# Mutations in a minibinder against putative pre-16S rRNA nuclease

The target is a putative pre-16S rRNA nuclease.

Target sequence: MNQPAAPAPPGRTTEDQQDFRDITEGRLIGIDAGTKTLGLALSDVRRTIASPLETIRRTKFTADATRLLSLVAEHNVTGLVLGLPRNLDGTEGPRAQATRALARNLNKLSPLPILLWDERLTTAEAQRMLIDADQTRKRRAEVIDKLAATIILQSALDRLNKPA

Starting binder sequence: MSEAEREAEELYEELGAELFMLEYEAGPEAARERIEEKMGELERLLRENPDDISPEKRREIERFLRELREEVRKNQ

Folding the sequences together gives this model.
Amino acid sequence: MNQPAAPAPPGRTTEDQQDFRDITEGRLIGIDAGTKTLGLALSDVRRTIASPLETIRRTKFTADATRLLSLVAEHNVTGLVLGLPRNLDGTEGPRAQATRALARNLNKLSPLPILLWDERLTTAEAQRMLIDADQTRKRRAEVIDKLAATIILQSALDRLNKPA
Amino acid sequence: MSEAEREAEELYEELGAELFMLEYEAGPEAARERIEEKMGELERLLRENPDDISPEKRREIERFLRELREEVRKNQ
């Protein structure tokens, strides 16, 4: 039985892809944090393919985190990839800051490592898909949230599998 | 970085935490009130520090405030 220590040690959330690769192996869950939902994607054990997993409707943080951590246990997940929506010039707006707050709160409940994935590192095509997903979420949130999470996770997997 | 600019960055982090709280059903009224209060602090920093905030940082703070107002509106 794993009980999260609070707070998580410094460095459990990182933006450094090599650091993340060095501290965990195995399946990852990718997270697209929307205003009302968390879109989730799951990787295979070898971190080559991302696929849609689930959309969690945000209610209370503890309930949402409990569902996420149950999926972590169910799929033997060893790390999380959380999309970080930086502005193109590298500055961070309120969405990026709220995403960082989400990571800090997850770290209070679990020692699971989190990679903050800078969404500017996706291809231009993937970025357009993420922008389009944001604009249409009101009508098809659950499907679009899982797709966005899959794009984020796949982009990170592609980078993590490249030679250093 | 000036002290005013460092204070603004601290407010960014605090506002991110409050926006995170606003997105959950429990306690959105309190988070909205704290957001409005801290937005006022950012606005005061801009008003009261005409020479201590660089033009680049001033534009950044103003953009942050515009985007934050939009995010709060989405969470009615």

All structures and binding outcomes described here are computed predictions, and none comes from an experiment.

## The surface around target P94 and the nearby arginines

The starting binder serves as the reference until a design improves on it. The first design carries F64V in binder helix 3, where the phenylalanine rests against target G93, P94 and Q97. This mutation is predicted to hurt binding severely. No reliable bound arrangement emerges, probably because valine is too short to cover the surface under the ring.

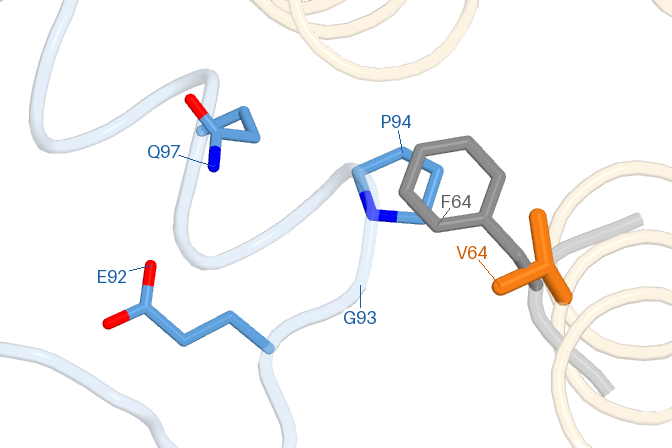
Binder mutation F64V, with the old side chain in gray, the new one in orange, and target E92, G93, P94 and Q97 in blue. Each close-up shows one of several predicted models, with close polar atoms joined by dashes; a bond that most other predictions lack is treated as absent in the text.

The next design combines E13N and G16Y in helix 1. Binder E13 forms a salt bridge with target R104, while G16 grazes target Q97, A98 and A101. The variant is predicted to bind far less tightly than the reference, and its placement is uncertain. Either the lost charge pair or crowding by tyrosine could be responsible.

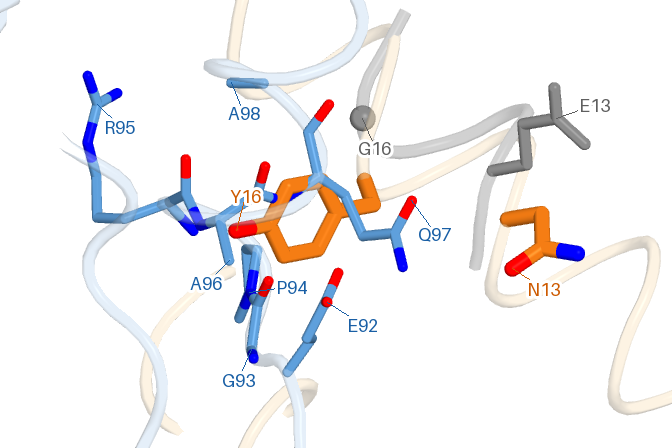
G16Y and E13N, superimposed on the reference pose, with target residues E92 through A98.

E23R reverses the charge of a helix 1 glutamate that pairs with target R58 and R95. It leaves the design a much weaker predicted binder, without a dependable pose. Repulsion between the new arginine and the target arginines is a likely cause.

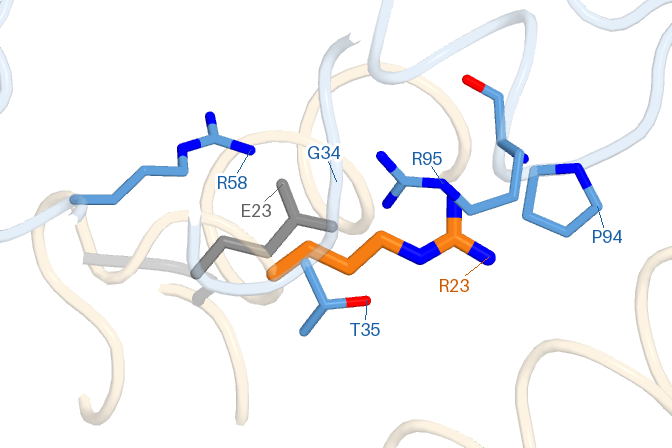
E23R, superimposed on the reference pose, near target T35, R58 and R95.

L19E replaces a helix 1 leucine that lies against target P94 and A98. In the prediction, it greatly impairs binding. The complex cannot be modelled with confidence, plausibly because a carboxylate must shed water to sit on this nonpolar patch and gains little in return.

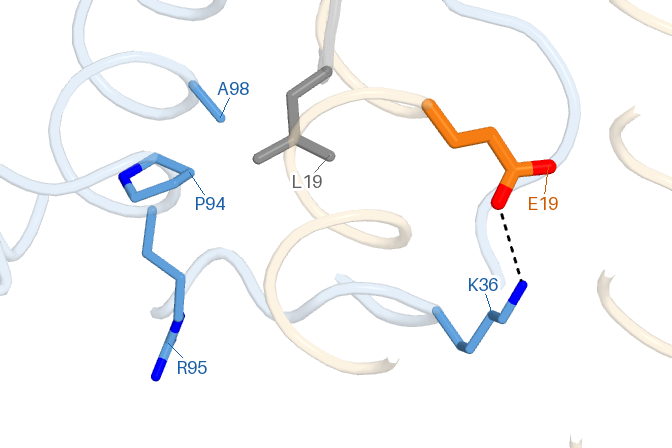
L19E with target K36, P94, R95 and A98.

F64I returns to the binder ring that covers target G93, P94 and Q97. This variant is expected to bind much less tightly than the reference, and it finds no convincing pose. Together with F64V, it suggests that hydrophobicity alone is insufficient: β-branched side chains lack the ring's flat face and are less suited to a helix.

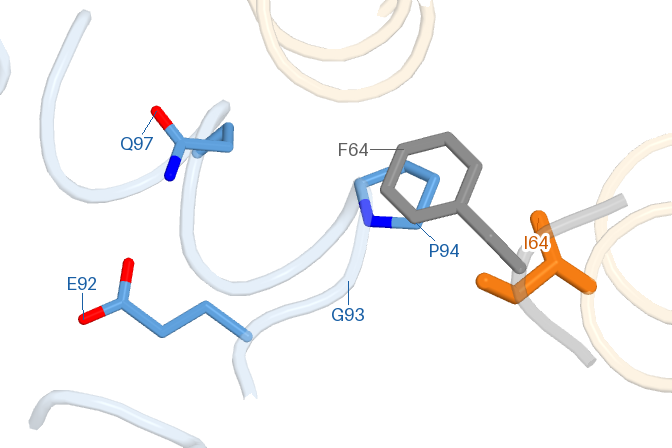
F64I with target E92, G93, P94 and Q97.

## A binder loop and the edge near target T35

P28N changes a binder loop residue that has no persistent contact with the target. The mutation makes the design a stronger predicted binder and is carried forward in the new reference. N28 also makes no lasting contact, and binder E71 loses its salt bridge to target R95. The contacts do not explain the gain, although altered loop geometry might contribute.

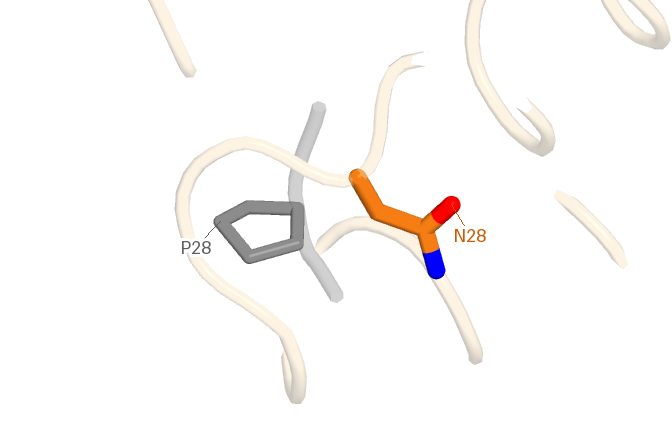
P28N in the binder loop, with no target residue near enough to be drawn.

E23I and N75L are introduced together. Binder E23 is the glutamate paired with target R58 and R95, whereas N75, in helix 3, has no regular partner. The pair is computed to help binding, and both mutations join P28N in the reference. I23 now brushes target T35, R58 and A98, and L75 lightly meets target T35. Nonpolar side chains may be cheaper to desolvate at this edge, but neither mutation can be credited alone. The E23 salt bridges appear dispensable here, which suggests that E23R suffers mainly from what arginine introduces.

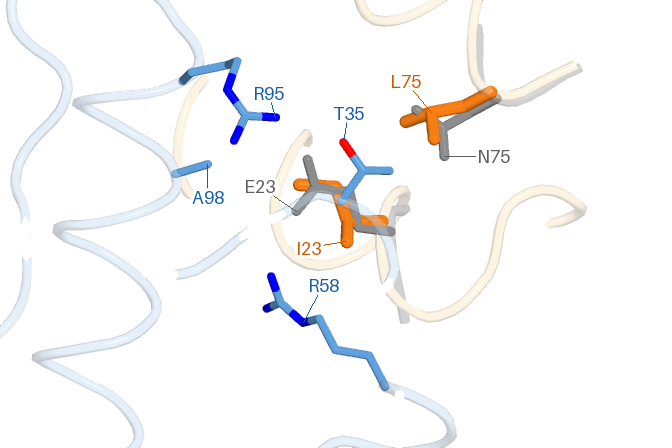
E23I and N75L with target T35, R58, R95 and A98.

## The target loops around N87 and R58

Y12H and R63N alter separate helices. Binder Y12 leans on target Q97, while R63 contacts target N87 and forms a salt bridge with target D89. The variant is modelled as binding far less tightly than the reference. H12 retains contact with Q97, meets target E92 and hydrogen-bonds to its backbone, and binder F20 gains contact with target A98. N63, however, no longer engages the target. Losing the charge pair may outweigh the additions, though histidine could also carry a cost.

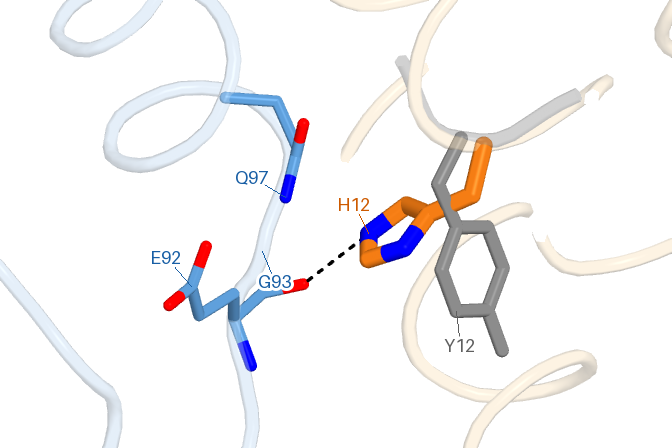
Y12H with target E92, G93 and Q97.

G16F is paired with Y24N in helix 1. Binder G16 skims target Q97, A98 and A101. In the current reference, Y24 lies against target R58, T59, K60, F61 and D64, with hydrogen bonds to R58 and D64. These mutations leave a far weaker predicted binder with no well-defined placement. Phenylalanine may be too bulky for the space at position 16, and asparagine too small to replace the tyrosine ring.

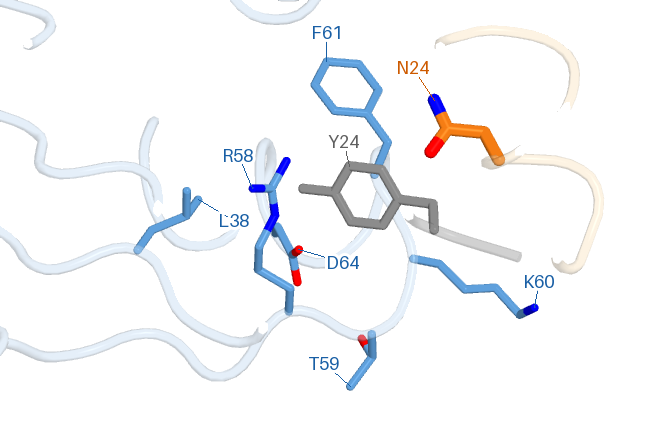
Y24N, superimposed on the reference pose, with target L38, R58 through F61, and D64.

Y24F removes the hydroxyl from that same binder tyrosine, while E67M replaces a helix 3 glutamate touching target P94. The combination is predicted to harm binding greatly, and no trustworthy contacts can be assigned. Since the ring is preserved, the hydrogen bonds to target R58 and D64 may be important, but an effect of methionine cannot be excluded.

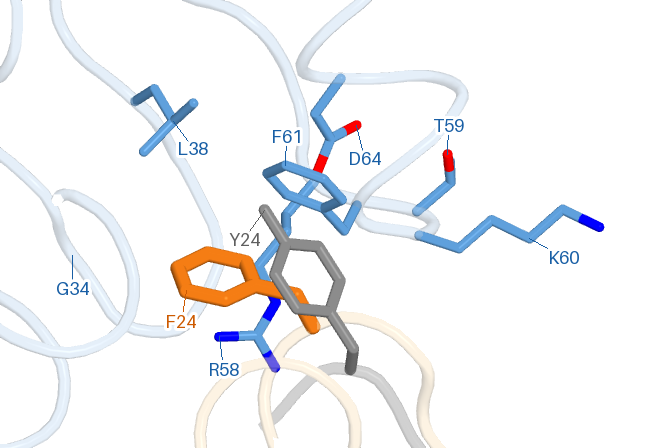
Y24F with target residues including R58, F61 and D64.

E67Q alone removes the charge from the binder side chain beside target P94. The variant is expected to bind about as tightly as the reference and is not retained. Q67 keeps the P94 contact and hydrogen-bonds to target N87, while binder R63 loses its contact with N87. These changes may offset each other, and a negative charge at position 67 seems unnecessary.

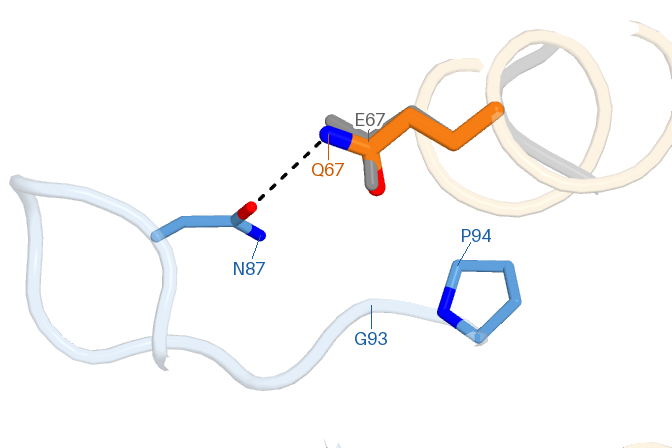
E67Q with target N87, G93 and P94.

## Binder helix 3 against target G93 and P94

F64Y and E67L modify neighbouring turns of helix 3, where F64 covers target G93, P94 and Q97 and E67 adjoins P94. They leave the design a much weaker binder in the prediction. Y64 keeps contact with G93 and P94 but not Q97, L67 still meets P94, and binder R63 loses contact with target N87. The added hydroxyl may fit poorly here, with leucine possibly adding a penalty.

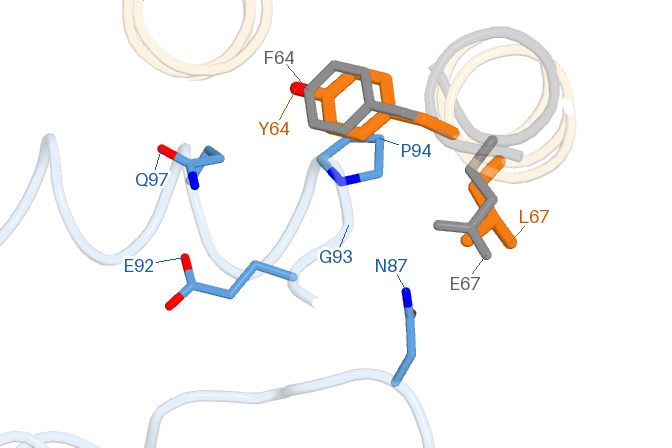
F64Y and E67L with target N87, E92, G93, P94 and Q97.

The same F64Y mutation is next combined with M21I, at a helix 1 position without consistent target contact. This pairing is computed to hurt binding, though less severely. I21 makes no steady contact either, and Y64 again touches target G93 and P94 without Q97. The recurring loss points toward tyrosine as a liability, although neither design tests it alone.

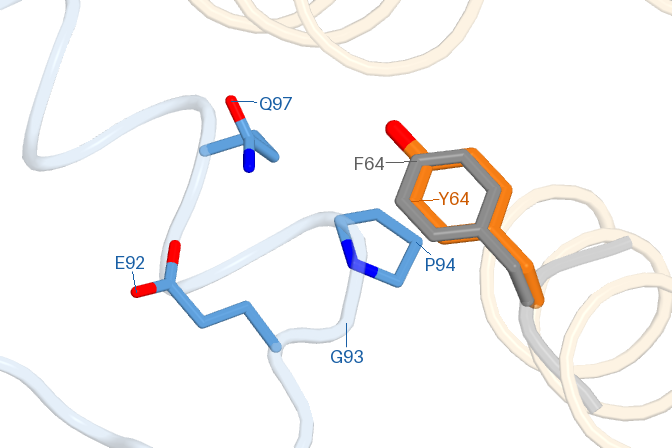
F64Y with target E92, G93, P94 and Q97.

## The contact face of binder helix 1

Y24K replaces the binder ring that spans target R58 through F61 and hydrogen-bonds to target R58 and D64. Predicted binding is far weaker than that of the reference. The binder adopts a different pose, in which K24 forms salt bridges with target D32 and E119. Lysine probably suits the original site poorly, since it lacks a ring and brings positive charge near target R58 and K60. New salt bridges in a shifted pose need not signal improvement.

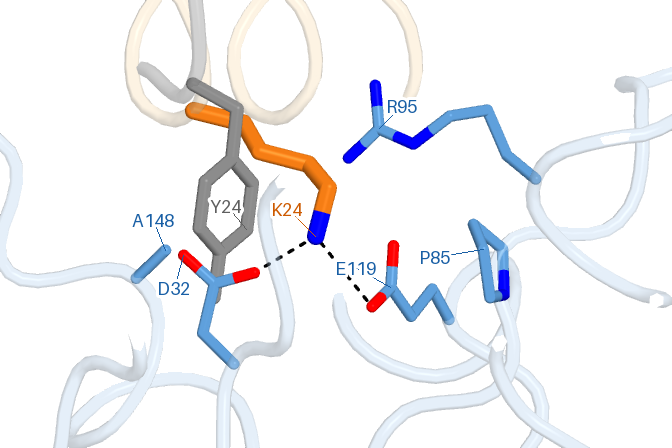
Y24K, with the reference binder superimposed on the new pose, near target D32, P85, R95, E119 and A148.

G16L adds a side chain where the binder glycine only just reaches target Q97, A98 and A101. It yields a much weaker predicted binder that cannot be placed reliably. This single mutation agrees with the paired designs containing G16Y and G16F, and suggests that glycine lets helix 1 approach the target more closely than bulky residues allow.

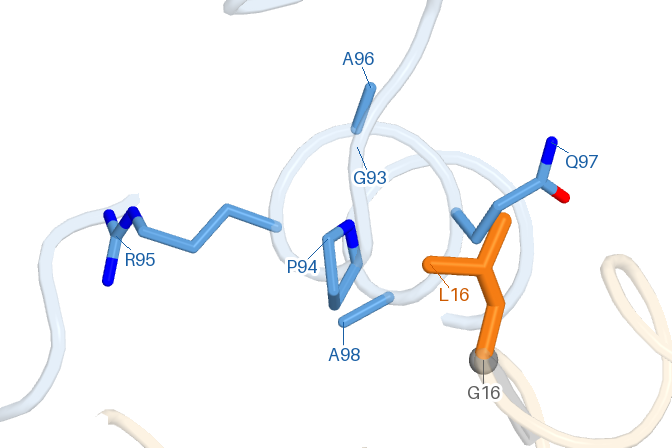
G16L, superimposed on the reference pose, with target residues G93 through A98.

E7R and Y12M both fall in helix 1, where E7 has no stable target contact and Y12 rests on target Q97. Together they are predicted neither to help nor to hurt binding, and the reference is unchanged. R7 finds no steady partner and M12 only grazes Q97, while binder F20 gains contact with target A98 and binder I23 settles against target R58. These gains may compensate for the missing ring.

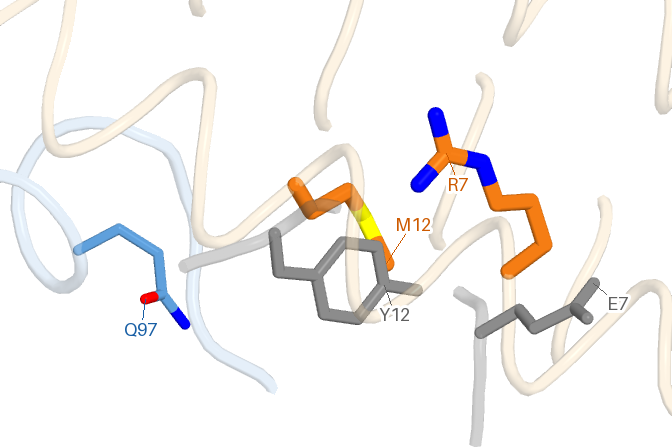
Y12M and E7R with target Q97.

## The interface as a whole

The best design carries P28N, E23I and N75L. It is predicted to bind far better than the starting binder, and its interface is modelled with confidence.

Final binder sequence: MSEAEREAEELYEELGAELFMLIYEAGNEAARERIEEKMGELERLLRENPDDISPEKRREIERFLRELREEVRKLQ

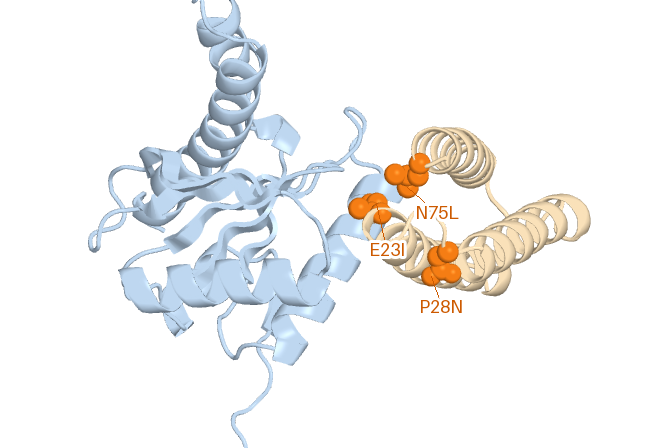
The final complex, with the target in pale blue, the binder in pale orange, and the side chains from P28N, E23I and N75L as orange spheres.

The predictions favor a binder that fits closely around target G93, P94, Q97 and A98, with phenylalanine at binder position 64, nonpolar leucine at 19 and glycine at 16. They also favor tyrosine at 24, which offers both a ring and hydrogen bonding to the target surface around R58 and D64. Arginine at binder position 63, opposite target D89, is probably worth keeping. Binder F20 lies against target F61, A101, L102 and N105, and binder E13 pairs with target R104, but F20 is never mutated and E13 never alone.

There is more latitude elsewhere in the binder. The predictions favor asparagine at 28 and the combination of isoleucine at 23 with leucine at 75, and they tolerate glutamine at 67 and, alongside E7R, methionine at 12. They disfavor bulk at 16, negative charge at 19, positive charge at 23 or 24, and β-branched residues, and probably tyrosine, at 64.